The starting design was a nanobody directed at the bacterial small ribosomal subunit protein bS20. Residues are numbered sequentially along each chain, not by an antibody convention.

Target sequence: MAEEYMAHSKQALKRHRQSLKRRAHNRVIKSEIKTAVRKYRETVIKGEDAAKQLPTIDSRLDRAAKNGVIPRGRANRIKGRLRKFATAAGKTKTA

Starting nanobody: QVQLVESGGGLAKPGGSLRLSCVATGTISSIITYGWYRQAPGKDRELVAEISVRGGTNYADSVKGRFTISRDDAKNAVYLQMSDLKSEDTAVYYCNIELLDSVPLDDGDDRYWGQGTRVTVSS

The predicted pose of the binder on its target:
């Protein structure tokens, strides 16, 4: 009884520590994606060609999805939005 | 925090015109996209028009040629000029924005939404 109870408590503590570690790792991955997307968007806003940056961003999103950091559907949606943003930005109006 | 205030809604007759305005205030990074959406009772919210940071536009087929979206970056404002209004245009109209710093990595849309302004078109 006491030993069995202590084992359950240790398992709960282990799961909690692993959860905190996973959340911290996921925050780093998400931060890296945010930084890359911001750089991509800034390049597009300047009117410069940002297409070279897309393979790296796609790879980061795909790996994040594969590793469960974000849902696959979310990763695919973000990829599409980045391309739509560049297309829409290319339709500039003359000042 | 970011706040969006819509205005310009109201009652119009078929064939009439209204101009909607939306002003974004608060701690705002660069706005990359403004959008206007609408939701009629019992229906899903639908895109009406959007305008990108460089002025490119996208319109729903149902409003092309009748509605014009524009933006004023100095005022952090977006406008929707609505002409040749029809009863089918009756809805609550919402503006939203997408910021340079927003990436929708979590559940839901990382766009900021206004409270809405009602447009009623009736004979």
């Amino acid at each position: 009884m006491a030993e069995e109870y202590m084992a359950h408590s240790k398992q709960a503590l282990k799961r909690h520590r692993q959860s905190l570690k996973r959340r911290a790792h996921n925050r780093v991955i998400k931060s890296e994606i945010k930084t890359a997307v911001r750089k991509y968007r800034e390049t597009v806003i300047k009117g410069e060609d940002a297409a070279k940056q897309l393979p790296t961003i796609d790879s980061r999103l795909d790996r994040a999805a594969k590793n469960g950091v974000i849902p696959r559907g979310r990763a695919n949606r973000i990829k599409g939005r980045l391309r739509k943003f560049a297309t829409a930005a290319g339709k500039t109006k003359t000042a | 925090q970011v706040q969006l205030v819509e205005s310009g809604g109201g009652l119009a007759k078929p064939g009439g015109s209204l101009r909607l305005s939306c002003v974004a205030t608060g701690t705002i990074s660069s706005i990359i996209t403004y959008g206007w959406y609408r939701q009629a009772p019992g229906k899903d919210r639908e895109l009406v028009a959007e305008i990108s940071v460089r002025g490119g536009t996208n319109y729903a087929d149902s409003v092309k040629g009748r509605f014009t979206i524009s933006r004023d970056d100095a005022k952090n404002a977006v406008y929707l000029q609505m002409s040749d209004l029809k009863s089918e245009d009756t809805a609550v109209y919402y503006c939203n924005i997408e910021l340079l710093d927003s990436v929708p990595l979590d559940d839901g849309d990382d766009r900021y939404w206004g409270q809405g302004t009602r447009v009623t078109v009736s004979s």

All structures and outcomes described here are computational predictions, and none was measured in an experiment.

The nanobody lay against a largely helical surface rich in lysine and arginine. Its CDR3 loop made most of the contacts, with Leu100, Val103, Pro104 and Leu105 resting on the target's aliphatic residues and the long stems of its charged side chains. Acidic residues in the same loop paired with the target's Lys30, Arg38, Arg41 and Arg74. Ile32 of CDR1 and Val53 of CDR2 met the target's Phe85, while Arg54 of CDR2 reached the target's Ala89 and Thr92.

Each step edited the best design so far, called the reference, and was compared with it. Edits always refer to the nanobody.

## Step 1: L105F

Leu105, in CDR3, nestled among the target's Lys30, Ile33, Lys34 and Ile70, and its backbone formed a hydrogen bond with the target's Arg74. The edit replaced it with phenylalanine.

Predicted affinity decreased, and the starting design remained the reference. The variant could not be placed on the target with confidence, so the contacts did not explain the loss. A ring is bulkier and less pliable than leucine, and the loop may have accommodated it poorly in this particular sequence.

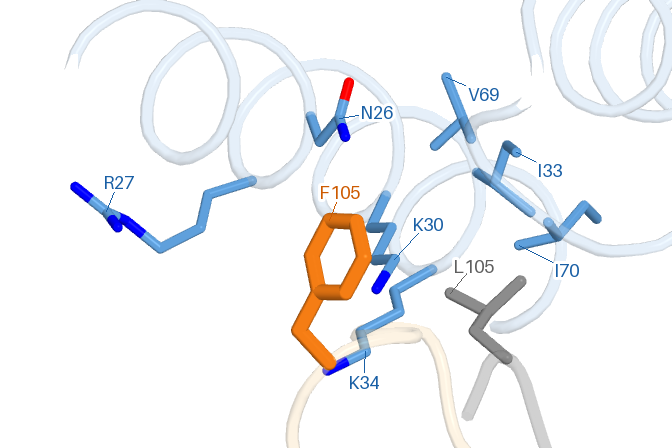
L105F overlaid on the reference pose near the target's Lys30, Ile33, Lys34 and Ile70, with the old side chain in gray, the new one in orange and target residues in blue. Dashes in these pictures mark polar contacts in a single prediction; the discussion ignores those that don't recur across predictions.

## Step 2: I32P

This edit put proline in place of Ile32, the CDR1 residue that lay against the target's Arg41 and Phe85.

Predicted affinity decreased sharply, and the edit was discarded. No reliable binding arrangement emerged. Proline has less nonpolar reach than isoleucine and also restricts the backbone, so either lost packing or a distorted loop could have been responsible.

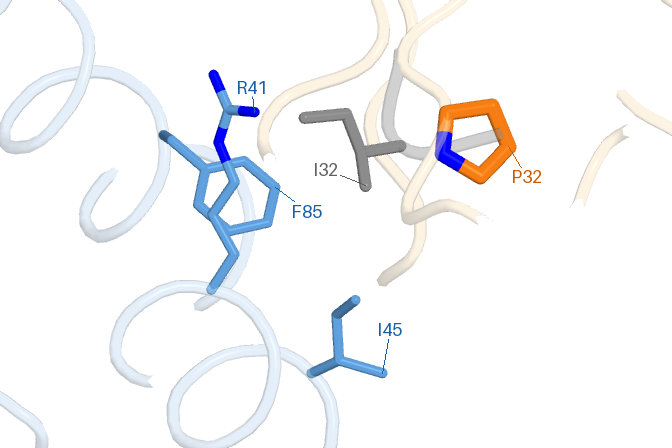
I32P overlaid on the reference pose, with the target's Arg41, Ile45 and Phe85.

## Step 3: L100I

Leu100 of CDR3 rested on the target's Arg38, Arg41 and Glu42, with a backbone hydrogen bond to Arg41. It was exchanged for its isomer, isoleucine.

The exchange increased predicted affinity, and this variant became the reference. Ile100 kept the same partners and the same hydrogen bond, so no new interaction accounted for the gain. Isoleucine branches closer to the backbone and favors extended conformations, which may have steadied the loop or improved its fit against the stems of those charged residues.

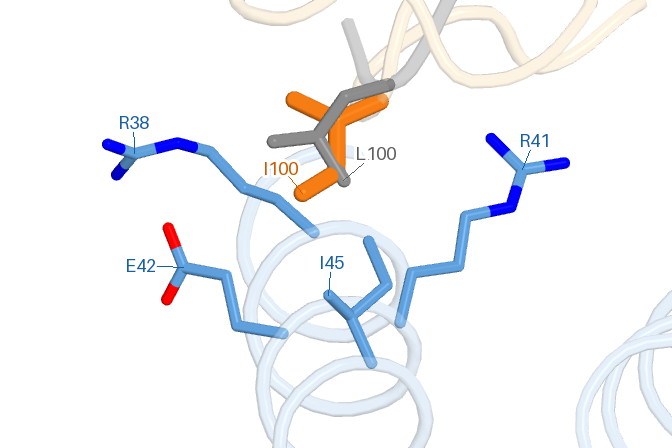
L100I beside the target's Arg38, Arg41, Glu42 and Ile45.

## Step 4: I32Q

Glutamine was substituted for Ile32 of CDR1, at its contact with the target's Arg41 and Phe85.

A large decrease in predicted affinity followed, leaving the reference unchanged. The variant's position on the target was uncertain. Glutamine does not constrain the backbone as proline does, so the two results together suggested a need for isoleucine's branched, nonpolar surface. A polar amide would be costly to bury beside a phenyl ring.

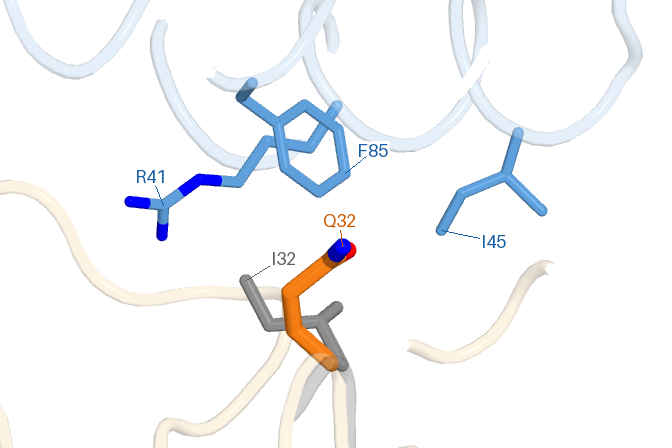
I32Q superimposed on the reference pose near the target's Arg41, Ile45 and Phe85.

## Step 5: G56A

Gly56, in CDR2, had no persistent contact with the target. Changing it to alanine added a methyl group.

Predicted affinity was essentially unchanged, and the edit was not kept. Ala56 only grazed the target's Ala88. The position seemed to lie at the rim of the interface, where a methyl group could fit without burying much surface.

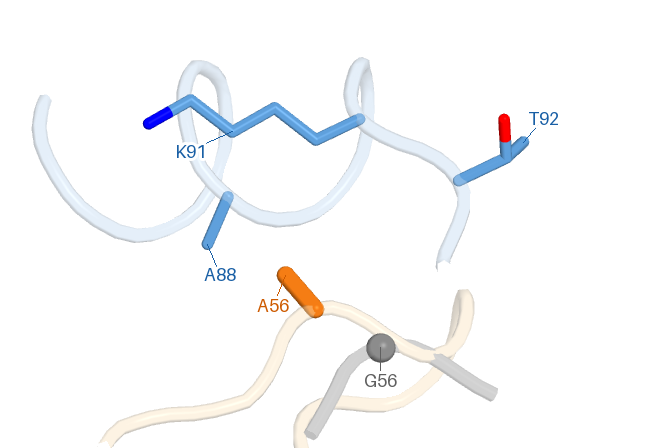
G56A with the target's Ala88, Lys91 and Thr92.

## Step 6: D106Q

Asp106 of CDR3 formed a salt bridge with the target's Lys30 and a backbone hydrogen bond with its Arg74. Glutamine replaced the acid with a longer, neutral side chain.

There was no clear change in predicted affinity, and the reference stood. Gln106 made only glancing contact with Lys30 and Arg74. The lost salt bridge had apparently contributed little, as often happens when water competes for both charges.

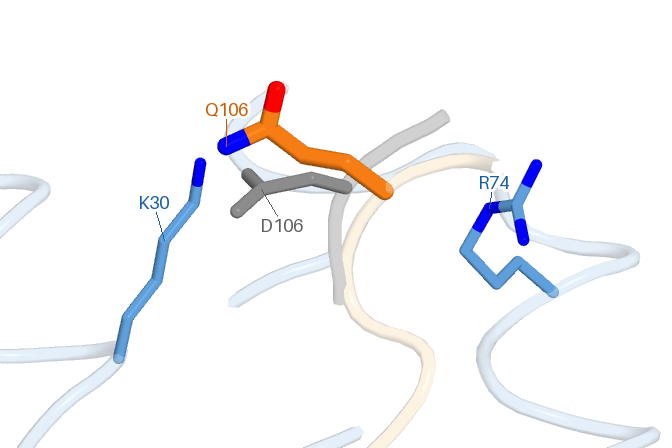
D106Q next to the target's Lys30 and Arg74.

## Step 7: G56T

Threonine, which carries both a methyl and a hydroxyl group, took the place of Gly56, a CDR2 residue with no steady partner on the target.

Predicted affinity stayed about level, so glycine was retained. Like alanine, Thr56 just brushed the target's Ala88. Small side chains here probably stood too far from the surface to matter.

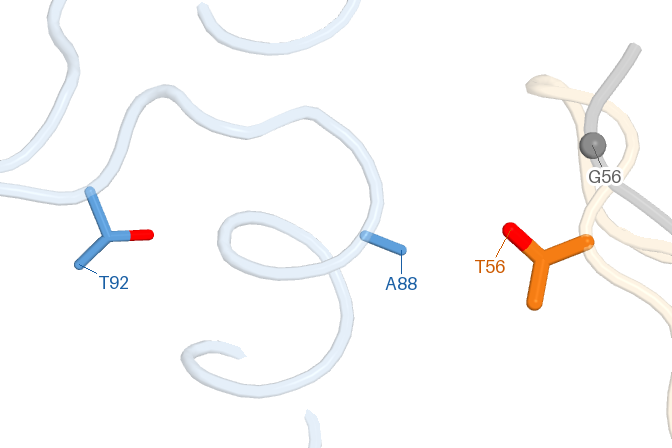
G56T near the target's Ala88 and Thr92.

## Step 8: P104Y and D110H

Two CDR3 residues changed together. Pro104, which sat on the target's Ile78, became tyrosine. Asp110, which in the current reference formed a salt bridge with the target's Arg81, became histidine.

The pair decreased predicted affinity greatly and was dropped. No dependable pose was obtained. Removing proline may have loosened the loop, and removing the acid gave up an attraction to a basic surface, but the loss could not be assigned to either edit.

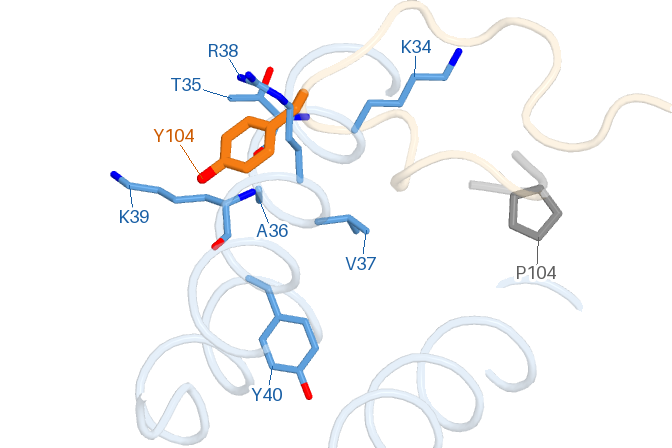
P104Y laid onto the reference pose, with target residues including Lys34, Val37 and Arg38.

## Step 9: S102K

Ser102 of CDR3 engaged the target through a backbone hydrogen bond to Arg41. The edit gave it the long, positive side chain of lysine.

Predicted affinity decreased, and serine stayed. Lys102 preserved the hydrogen bond. Elsewhere, the nanobody's Ser52 gained packing and a hydrogen bond with the target's Ala88, and its Ile100 reached the target's Ile45. These added contacts did not explain a decline. A plausible cause was repulsion from placing another positive charge near Arg41.

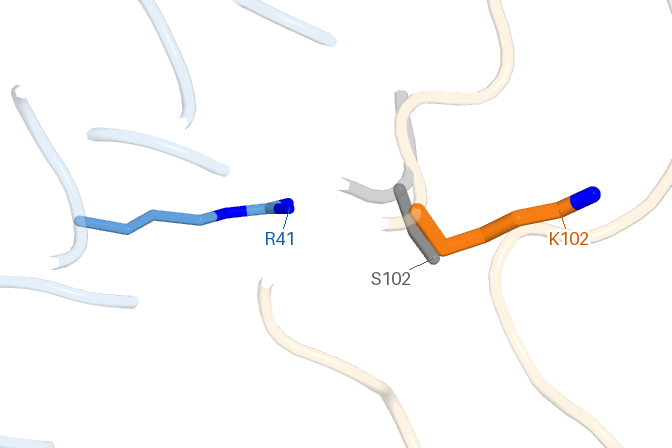
S102K alongside the target's Arg41.

## Step 10: P104E and D110L

In CDR3, glutamate replaced Pro104 at the target's Ile78, and leucine replaced Asp110, the partner of the target's Arg81.

With both edits, predicted affinity decreased, and neither was carried forward. Glu104 merely skimmed the target's Arg74, Arg77 and Ile78, while Leu110 found no lasting partner. The nanobody's Ile100 gained contact with the target's Ile45, but hydrogen bonds were lost from its Arg54 to the target's Val44 and from its Asp106 to the target's Arg74. An acid at position 104 apparently could not make up for the lost packing and salt bridge, although the two edits again could not be separated.

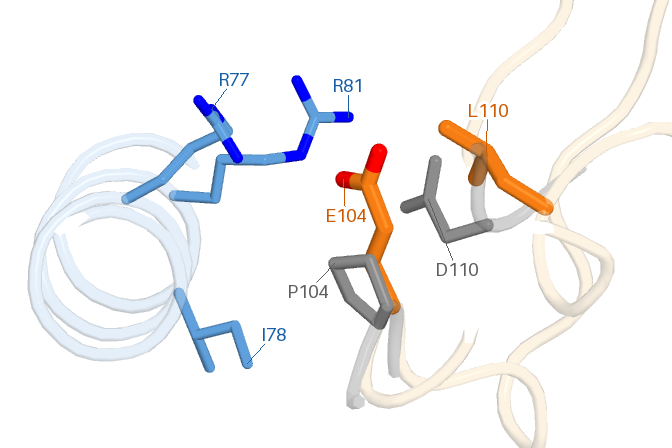
P104E and D110L with the target's Arg77, Ile78 and Arg81.

## Step 11: D106E

Asp106, the CDR3 residue bonded to the target's Lys30 and Arg74, was lengthened to glutamate, which kept its charge.

This left predicted affinity much as it was, and the edit was set aside. Glu106 held the salt bridge and also lay against Lys30, but the backbone bond to Arg74 disappeared, as did the bond from the nanobody's Arg54 to the target's Val44. Since aspartate, glutamate and glutamine performed alike, neither charge nor exact length seemed important here.

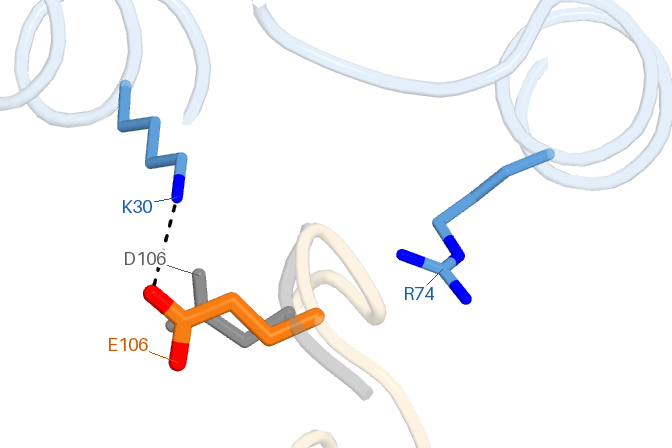
D106E beside the target's Lys30 and Arg74.

## Step 12: R54G

In the reference, Arg54 of CDR2 donated hydrogen bonds to the backbone of the target's Val44 and Ala89 and pressed against its Ile45 and Ala89. Glycine removed the side chain entirely.

Predicted affinity hardly moved, and the reference was kept. Gly54 had no sustained contact with the target. Arginine's interactions may have been offset by the cost of immobilizing a long, positive side chain on a basic protein.

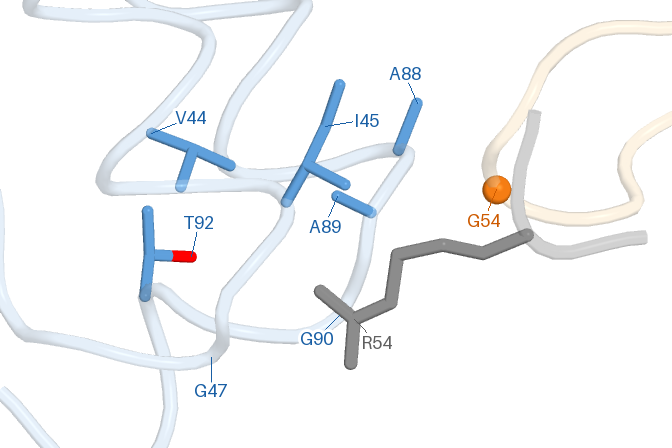
R54G with target residues including Val44, Ile45, Ala89 and Thr92.

## Step 13: L99F

Leu99 of CDR3, whose contribution was a backbone hydrogen bond to the target's Arg41, was enlarged to phenylalanine.

No appreciable change in predicted affinity resulted, and leucine remained. Phe99 had only marginal contact with Arg41. Meanwhile the nanobody's Arg54 traded packing on the target's Ala89 for packing on Val44 and Phe85, and bonded to the Phe85 backbone. The side chain at position 99 probably faced away from the target, leaving the ring little to cover.

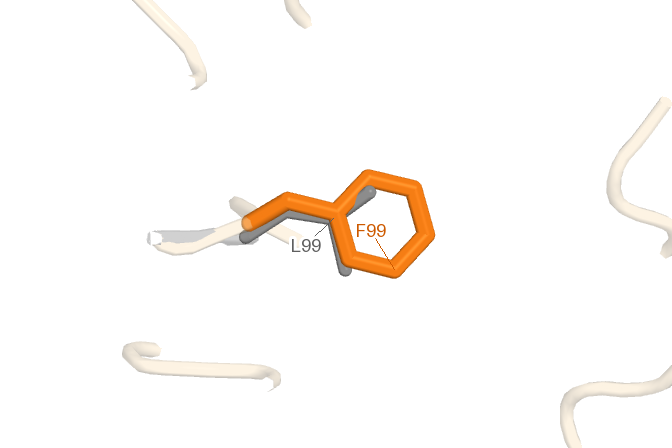
L99F, with no target residue close enough to be drawn.

## Step 14: R54H and D107Y

Histidine replaced Arg54 of CDR2, which contacted the target's Val44, Ile45 and Ala89. At the same time, tyrosine replaced Asp107 of CDR3, which formed a salt bridge with the target's Arg74.

Together the edits increased predicted affinity, and both entered the reference. His54 hydrogen bonded to the backbone of the target's Phe85 and packed against Phe85, Ala88 and Ala89. Tyr107 lay against Arg74, and the nanobody's Asp110 gained a salt bridge with the target's Lys34.

A compact, mostly neutral imidazole can sit close to a helix while donating a hydrogen bond, and an aromatic ring can pair favorably with arginine. Either effect could have helped, but neither edit was tested alone.

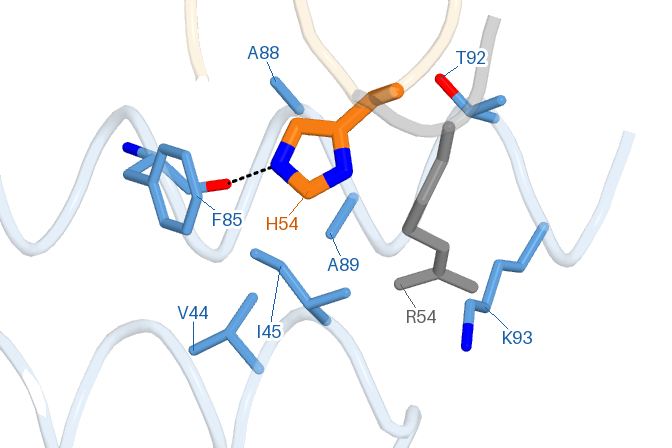
R54H with target residues including Phe85, Ala88, Ala89 and Thr92.

## Step 15: H54Y

His54 of CDR2, which bonded to the target's Phe85 backbone and touched Phe85, Ala88 and Ala89, was changed to tyrosine.

Predicted affinity decreased, so histidine was retained. Tyr54 packed against the target's Phe85, Ala89 and Thr92 but lacked the hydrogen bond. The nanobody's Val53 also lost contact with the target's Ile45 and Phe85, and its Asp106 lost the bond to the target's Arg74. Because even glycine had been tolerated at position 54 earlier, the larger ring may have done its harm mainly by displacing its neighbor.

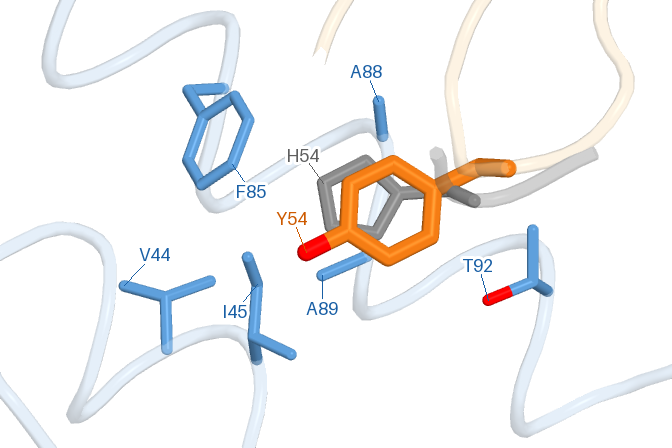
H54Y near the target's Ile45, Phe85, Ala89 and Thr92.

## Step 16: I32H and L105D

Ile32 of CDR1, against the target's Arg41 and Phe85, became histidine. Leu105 of CDR3, among the target's Lys30, Ile33, Lys34 and Ile70, became aspartate.

The decrease in predicted affinity was large, and both edits were discarded. The variant had no trustworthy pose. Each edit put a polar group at a nonpolar contact, and aspartate would suit Ile33 and Ile70 poorly despite the nearby lysines. Given the earlier results at position 32, however, the histidine alone might have caused the loss.

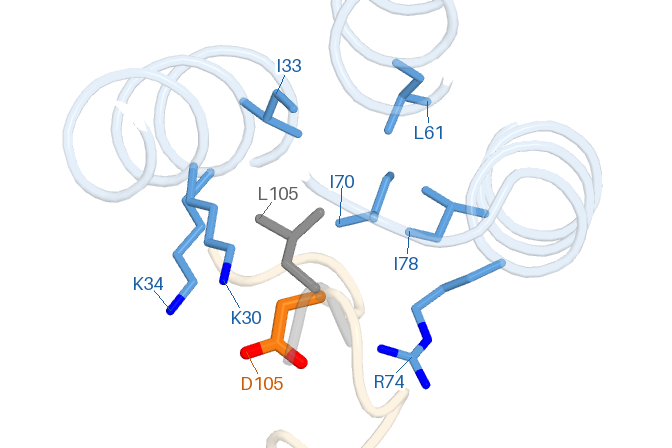
L105D overlaid on the reference pose, with target residues including Lys30, Ile33, Lys34 and Ile70.

## Step 17: L105F

Phenylalanine again replaced Leu105 of CDR3, which contacted the target's Lys30, Ile33, Lys34 and Ile70 and bonded through its backbone to Arg74. The nanobody now carried L100I, R54H and D107Y.

This time predicted affinity increased, and the variant became the reference. Phe105 kept the same packing partners, though not the backbone bond, and the nanobody's Asp110 switched from the target's Lys34 back to Arg81. The ring probably covered the isoleucines and lysine stems more fully. The contrast with step 1 suggested that the intervening edits had helped the loop accommodate it, though which of them mattered was unknown.

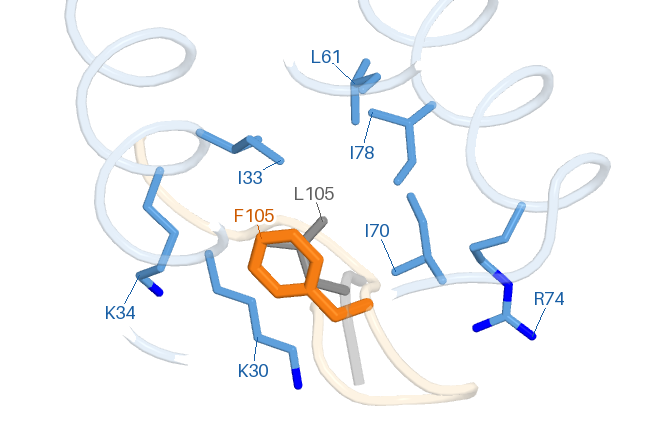
L105F among the target's Lys30, Ile33, Lys34, Ile70, Arg74 and Ile78.

## The final design

The best design overall combined R54H, L100I, L105F and D107Y. Its predicted affinity showed a large increase over the start, and its interface was modelled with moderate confidence.

Final nanobody: QVQLVESGGGLAKPGGSLRLSCVATGTISSIITYGWYRQAPGKDRELVAEISVHGGTNYADSVKGRFTISRDDAKNAVYLQMSDLKSEDTAVYYCNIELIDSVPFDYGDDRYWGQGTRVTVSS

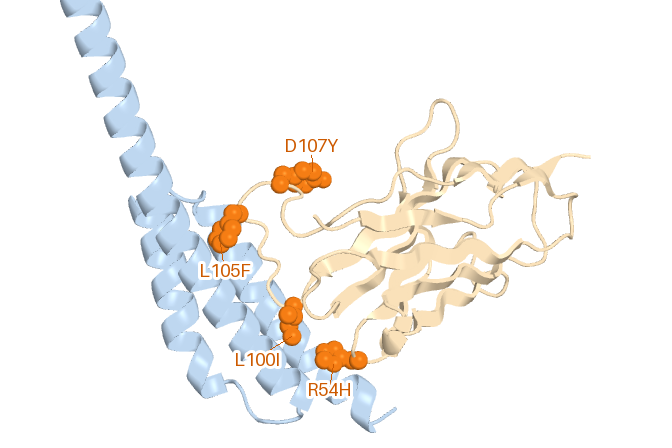
The final complex, with the target in pale blue, the nanobody in pale orange and the side chains that differ from the start as orange spheres.

## What the predictions favored

On this basic target, the predictions favored well-fitted nonpolar contacts supported by backbone hydrogen bonds. The nanobody needed isoleucine at position 32, against the target's Arg41 and Phe85, and did better with isoleucine than leucine at 100, over the target's Arg38, Arg41 and Glu42. Its Val103, Pro104 and Phe105 covered the patch around the target's Ile33, Val37, Ile70 and Ile78, with phenylalanine preferred only once the other edits were present.

Near the target's Phe85, the nanobody's Val53 supplied packing, and a compact hydrogen bond donor, histidine, suited position 54. Histidine's gain came together with Tyr107, which held no steady contact in the final model. The nanobody's Glu98 and Asp110 supplied salt bridges to the target's Arg41 and Arg81, whereas positions 56, 99 and 106 were indifferent to the edits tried.

The predictions argued against proline or polar residues at the nanobody's position 32, lysine at 102, tyrosine at 54, and replacing Pro104 and Asp110 together. Aspartate at 105 was also suspect, although it was tested only alongside another edit.